Designing a minibinder against a fungal cytoplasmic protein

A tryptophan in a loop of the target, a cytoplasmic protein from fungi, offered a broad aromatic face to a 66-residue minibinder. Every structure and outcome described here came from computation, and none was measured.

Target sequence: MSSAPVPEYNPQHEENHQILGSERNPITNATLTIRIIKSFEFRTQKSMVLKGINLELITVNELMNLVREEVKKQSGYKPYRTLVLDTMKLYTVAHGHKTTNLIINLDHDEWILDPTKTLKEIGAQNETEISFFNRESYDKFKANPEIKWD

Starting binder: QKYRKINKEEFIELLQMLQDKFDLDNDEEIKKAQRYLYHELNISKKIIKKMFKELDGYFNEEYLKQ

A model of the two together, with the target as the first chain:
């Protein structure tokens, strides 16, 4: 009369539960891709992957500082160390097909991020991509996006 | 020797390749990159100099000697 332990279930559902748990990065431990843009004309850019970011706590300004420091430290970012990086903008692929010749969407100024907001507040999620660039260079390119080639 | 003509899109692609394949913080890697462009891809000294200017680097003509 020892009753067997009650196996509450053995459905296929258990497998889905395990897969979901191992593949999710929570909002407090997100991965971000920062697209650091040197040249809009030549589409010169290098991406930096940041892991373990708490989107509820980090502000856009703090993220900017983190990326600036990583650009100084990490190998492969020498071409980006003289840039004045002052502006972040959300990057979305919904408007950017792989065939577009633009490195960044120029029409949605509302996607430029308020430095005082947290990443959660500006709508970032795990795997969000953010462009980081110099605002003056962006404005000059937006005013005349023609690509010159001599 | 006749150098390869490259258009704007090829120039952009080569800039990306340089960043992906070579450690541009390392002078030996920079030498290998400039030699690769010149000797293997037949890209002119003028264009190589322009590429490295865009990457805030330097061009060294002595690197290209056999």

That tryptophan, W149, formed an aromatic patch with target F42, and K8 and F11 of the binder's first helix lay against both rings. The target segment from S75 to T82 offered a more polar surface. Each variant was built on the best design so far, called the template, and compared with it.

I6R/D25A in the binder was predicted to weaken binding greatly. Binder I6 had made a backbone hydrogen bond to target W149, whereas arginine found no lasting partner. Alanine in the loop at 25 still lay against target K78, but lost the aspartate's salt bridge to target R81 and its hydrogen bond to the G76 backbone. Either change could have been responsible.

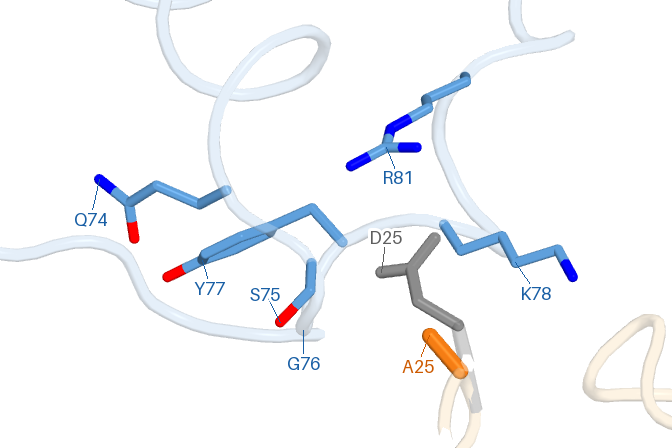
D25A beside target G76, K78 and R81, with the old side chain gray, the new one orange and target residues blue. Each close-up shows one of several predicted models, with close polar atoms joined by dashes; the text counts only contacts that most of the models share.

The model said N7H/E9W weakened the interface. Binder loop position 7 only grazed target W149 before and after. In the first helix, tryptophan gave up the salt bridge from E9 to target R43 and made no steady contact in return, which was the likelier cost.

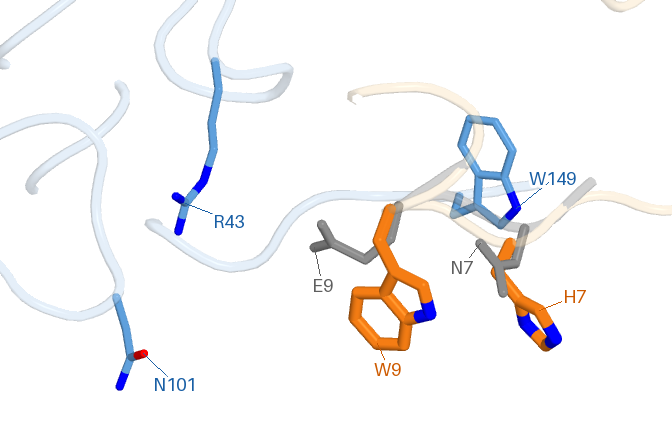
N7H and E9W with target R43 and W149.

Introducing Q16G/L55A was expected to lower binding sharply, and the binder could no longer be placed with confidence. Binder Q16 had only brushed target Q45, while L55 in the third helix had rested on target P79. Glycine may have loosened the first helix, and alanine may have been too short to cover the proline.

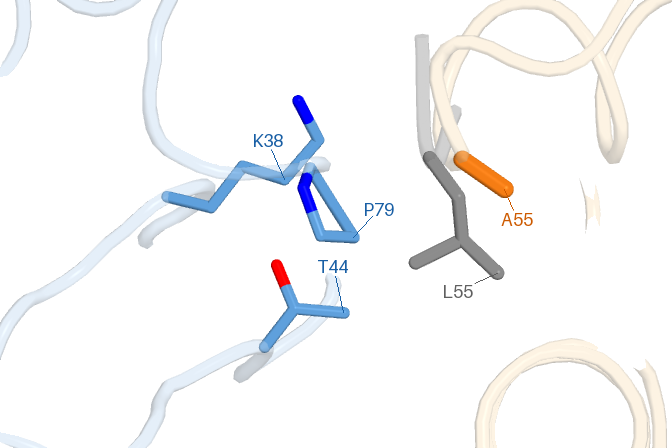
L55A near target K38, T44 and P79.

D23Q/E54A was predicted to weaken binding greatly, leaving no reliable arrangement of the complex. Binder D23 had hydrogen-bonded to target S75. Binder E54 had reached from the third helix across target F42 to bond with S39 and T44, a role that alanine's methyl group could not fill.

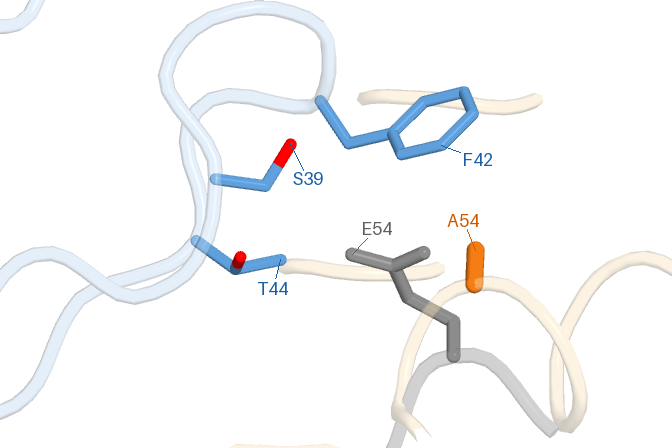
E54A with target S39, F42 and T44.

According to the model, N7H/I12K weakened the interface severely, and the binder's position became uncertain. Binder N7 had been peripheral, but I12 in the first helix had nestled against target F42 and R43. Lysine there probably traded a nonpolar fit for a positive charge beside the arginine.

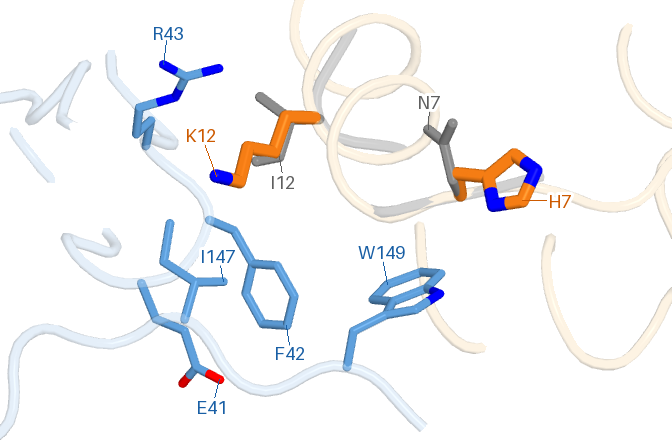
N7H and I12K with target F42, R43 and W149.

Introducing F11D/Q16Y lowered predicted binding by a wide margin and gave no dependable structure. Binder F11 had touched both target F42 and W149, where a small, charged aspartate would be poorly suited. The effect of a bulky tyrosine near target Q45 could not be separated from this loss.

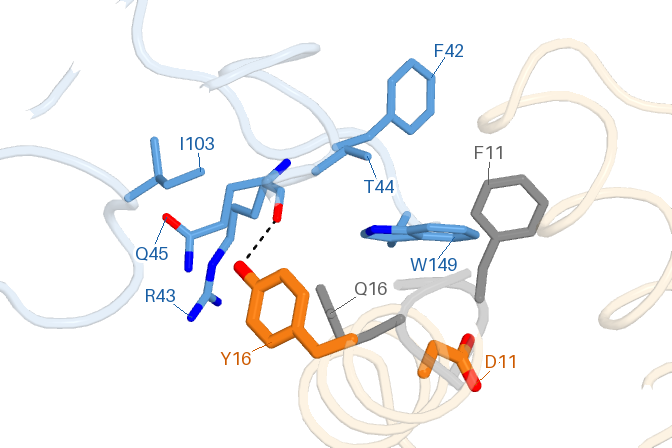
F11D and Q16Y with target F42, Q45 and W149.

I12K/E54V in the binder was computed to weaken binding greatly, again without a trustworthy placement. Both original residues had leaned on target F42, and valine could not supply the glutamate's hydrogen bonds. I12K had now fared badly with two different partners, which cast suspicion on it without isolating it.

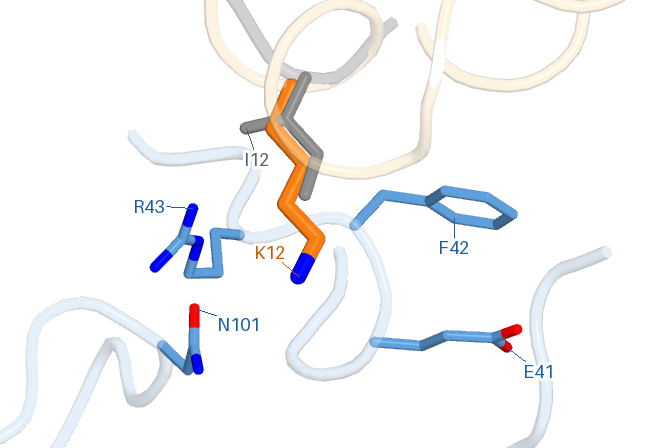
I12K beside target E41, F42 and R43.

The model said N42K/I43V left the interface about as strong as before. These binder loop positions made no persistent target contact in either form. The salt bridge from binder K8 to target E41 disappeared, suggesting that it mattered little. The starting design remained the template.

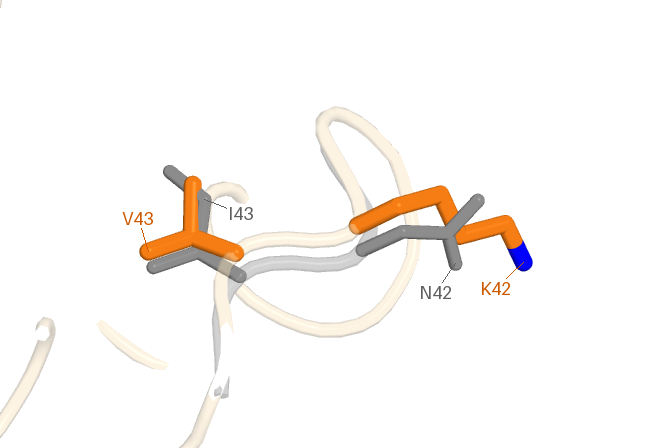
N42K and I43V, with no target residue near enough to draw.

Introducing E54I/D56Q was expected to lower binding substantially. Isoleucine kept contact with target F42 but lost the hydrogen bonds to S39 and T44. Binder loop residue D56 had formed a salt bridge with target K38 and a hydrogen bond with T82, whereas glutamine merely skimmed K38. Nonpolar contact apparently could not replace this polar network.

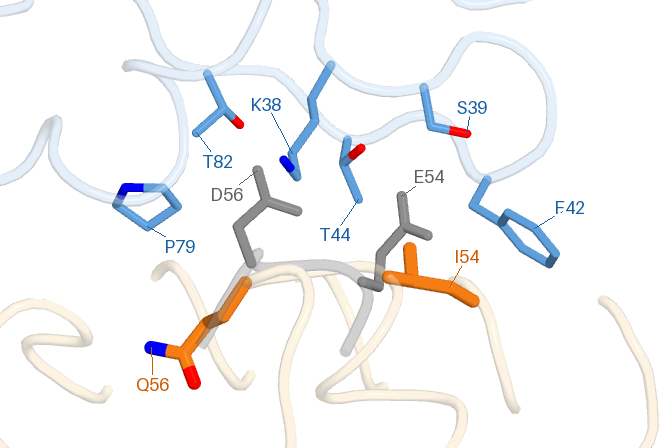
E54I and D56Q with target K38, S39, F42, T44 and T82.

Q16A/D23H was predicted to weaken binding. Alanine gave up only a light touch on target Q45, while histidine in the loop lost the hydrogen bond to target S75. Nearby binder D25 also lost its salt bridge to target R81, so the disturbance may have spread along the loop.

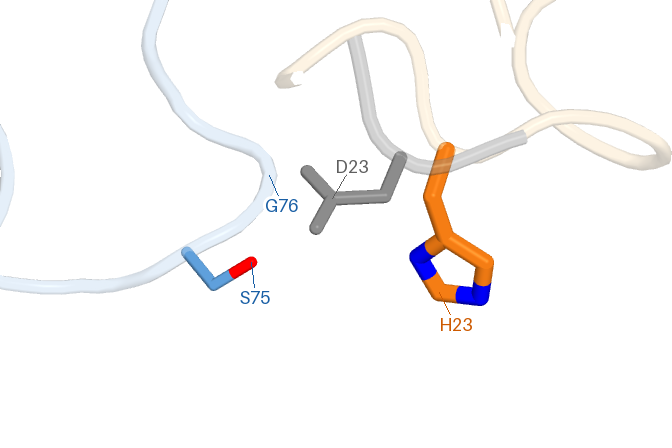
D23H beside target S75 and G76.

In the model, K8L/L24M strengthened the interface. Leucine at binder position 8 surrendered the salt bridge to target E41, but stayed against F42 and W149 and also reached I147. Methionine in the loop at 24 settled onto target K78 and P79, which the original leucine had scarcely met. Better nonpolar packing at either site could explain the gain, and this variant became the template.

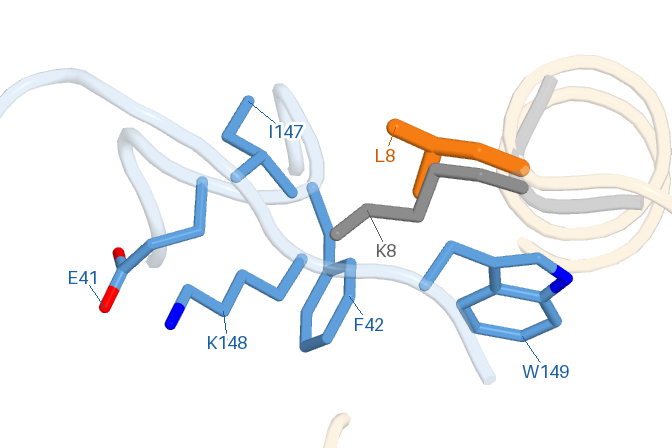
K8L with target E41, F42, I147 and W149.

Introducing F11H/L55M lowered computed binding sharply. Histidine still lay against target F42 and W149, and methionine against target P79, so the contacts alone did not explain the result. A more polar ring or a more flexible chain may have fitted less well.

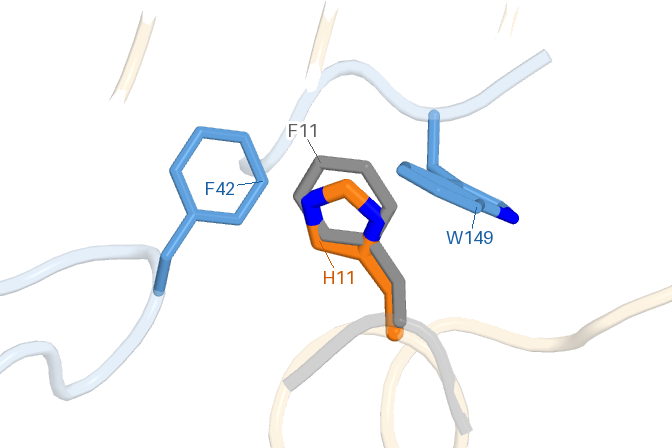
F11H with target F42 and W149.

L8I/E54Y in the binder was predicted to weaken binding. Isoleucine kept all the leucine's partners. Tyrosine touched target F42 but lost the hydrogen bonds to S39 and T44, which again pointed to the value of the glutamate's carboxylate.

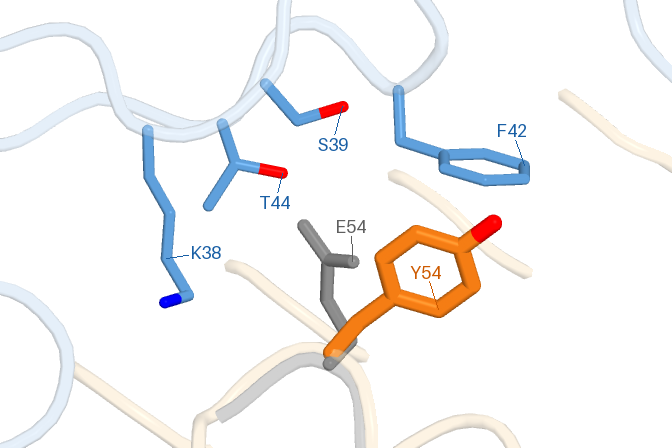
E54Y near target S39, F42 and T44.

The model said F11I/D25I weakened the interface severely, and it found no convincing way to seat the binder. The changes removed both the aromatic ring that had met target F42 and W149 and the charge that had paired with target R81. Either loss may have been decisive.

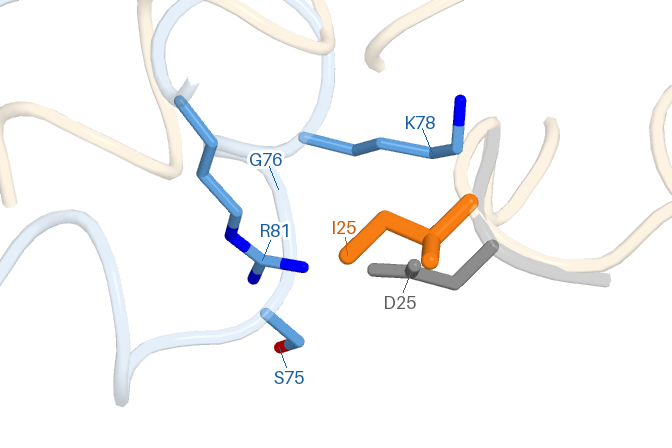
D25I laid onto the template's pose, near target S75, K78 and R81.

Introducing L15I/G57L was expected to raise binding. The direct contacts offered little explanation: isoleucine in the first helix only grazed target T44, and binder loop position 57 had no steady partner before or after. Elsewhere, binder D23 gained a hydrogen bond to the backbone of target G76 and D25 recovered one, so the binder may have settled differently. Both changes joined the template.

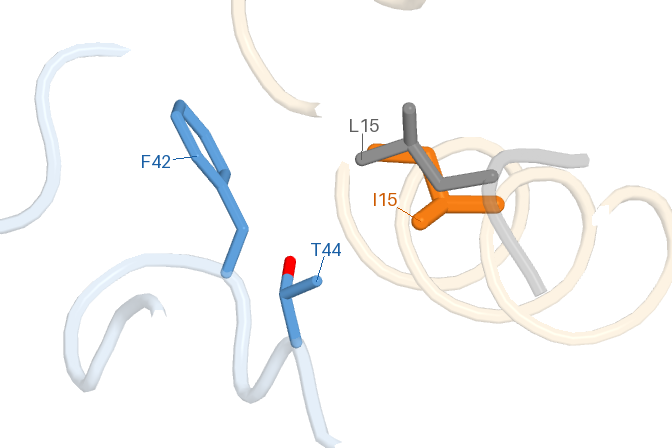
L15I beside target F42 and T44.

E9K/L55Q was computed to weaken binding. Lysine removed the salt bridge to target R43, as tryptophan had earlier. Glutamine stayed against target P79, but its polar amide was probably a poorer match for the ring. New contacts from binder L57 to target K78 and P79 did not compensate.

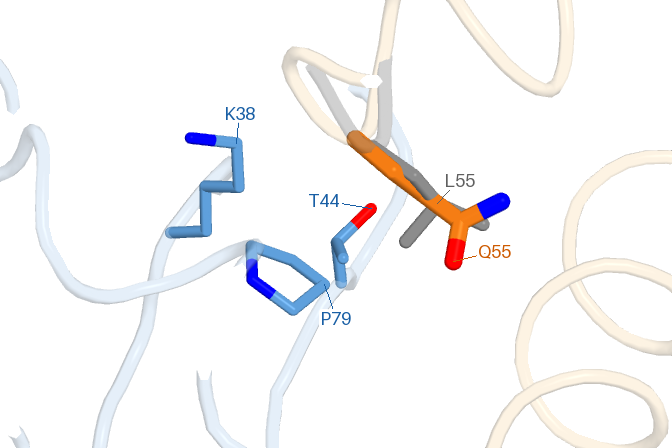
L55Q near target K38, T44 and P79.

According to the model, L8Y/E9D left the strength of the interface essentially intact. Tyrosine covered target F42, I147 and W149 and added a hydrogen bond to the E41 backbone, while the shorter aspartate hardly reached target R43. A gain and a loss may have cancelled, and the template was kept.

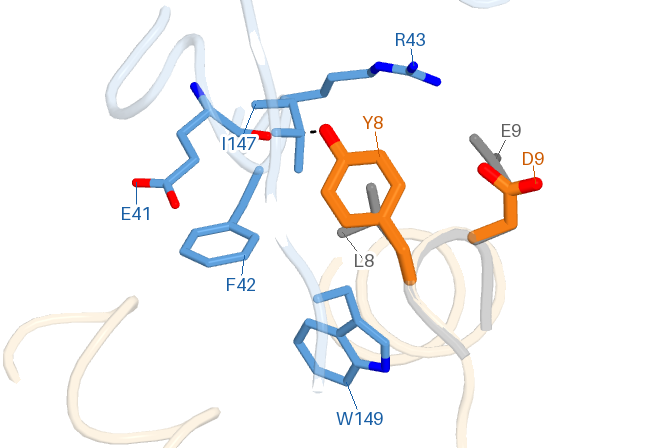
L8Y and E9D with target E41, F42, R43, I147 and W149.

The best design carried K8L/L15I/L24M/G57L. Its interface was modelled with confidence, and its predicted binding was far better than that of the starting design.

Final binder: QKYRKINLEEFIELIQMLQDKFDMDNDEEIKKAQRYLYHELNISKKIIKKMFKELDLYFNEEYLKQ

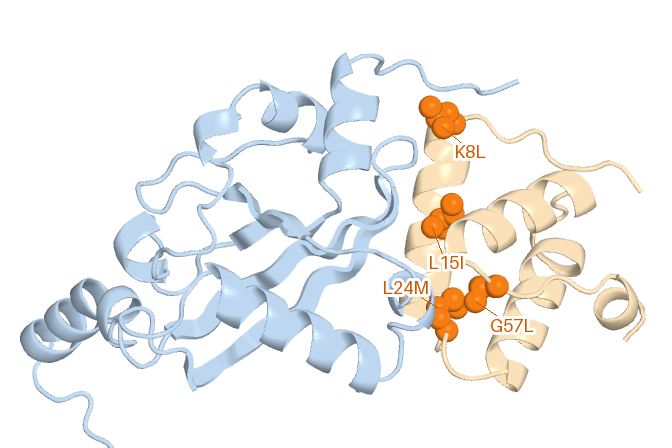
The final complex, with the target pale blue, the binder pale orange and the changed side chains as orange spheres.

The predictions favored a binder that covered target F42, I147 and W149 with hydrophobic side chains: leucine at 8, where tyrosine also seemed acceptable, phenylalanine at 11 and isoleucine at 12. Binder M24 and L55 supplied similar cover for target P79. Binder I15 and L57 were favored as a pair, for reasons that remained unclear.

Around these contacts, the predictions favored acidic binder residues: E9 for target R43, D23 and D25 for the target segment from S75 to R81, E54 for target S39 and T44, and D56 for target K38 and T82. They disfavored variants that removed these carboxylates, put a charge at binder position 11 or 12, or otherwise replaced F11 or L55. Because the changes always came in pairs, each of these single-position preferences remained an inference.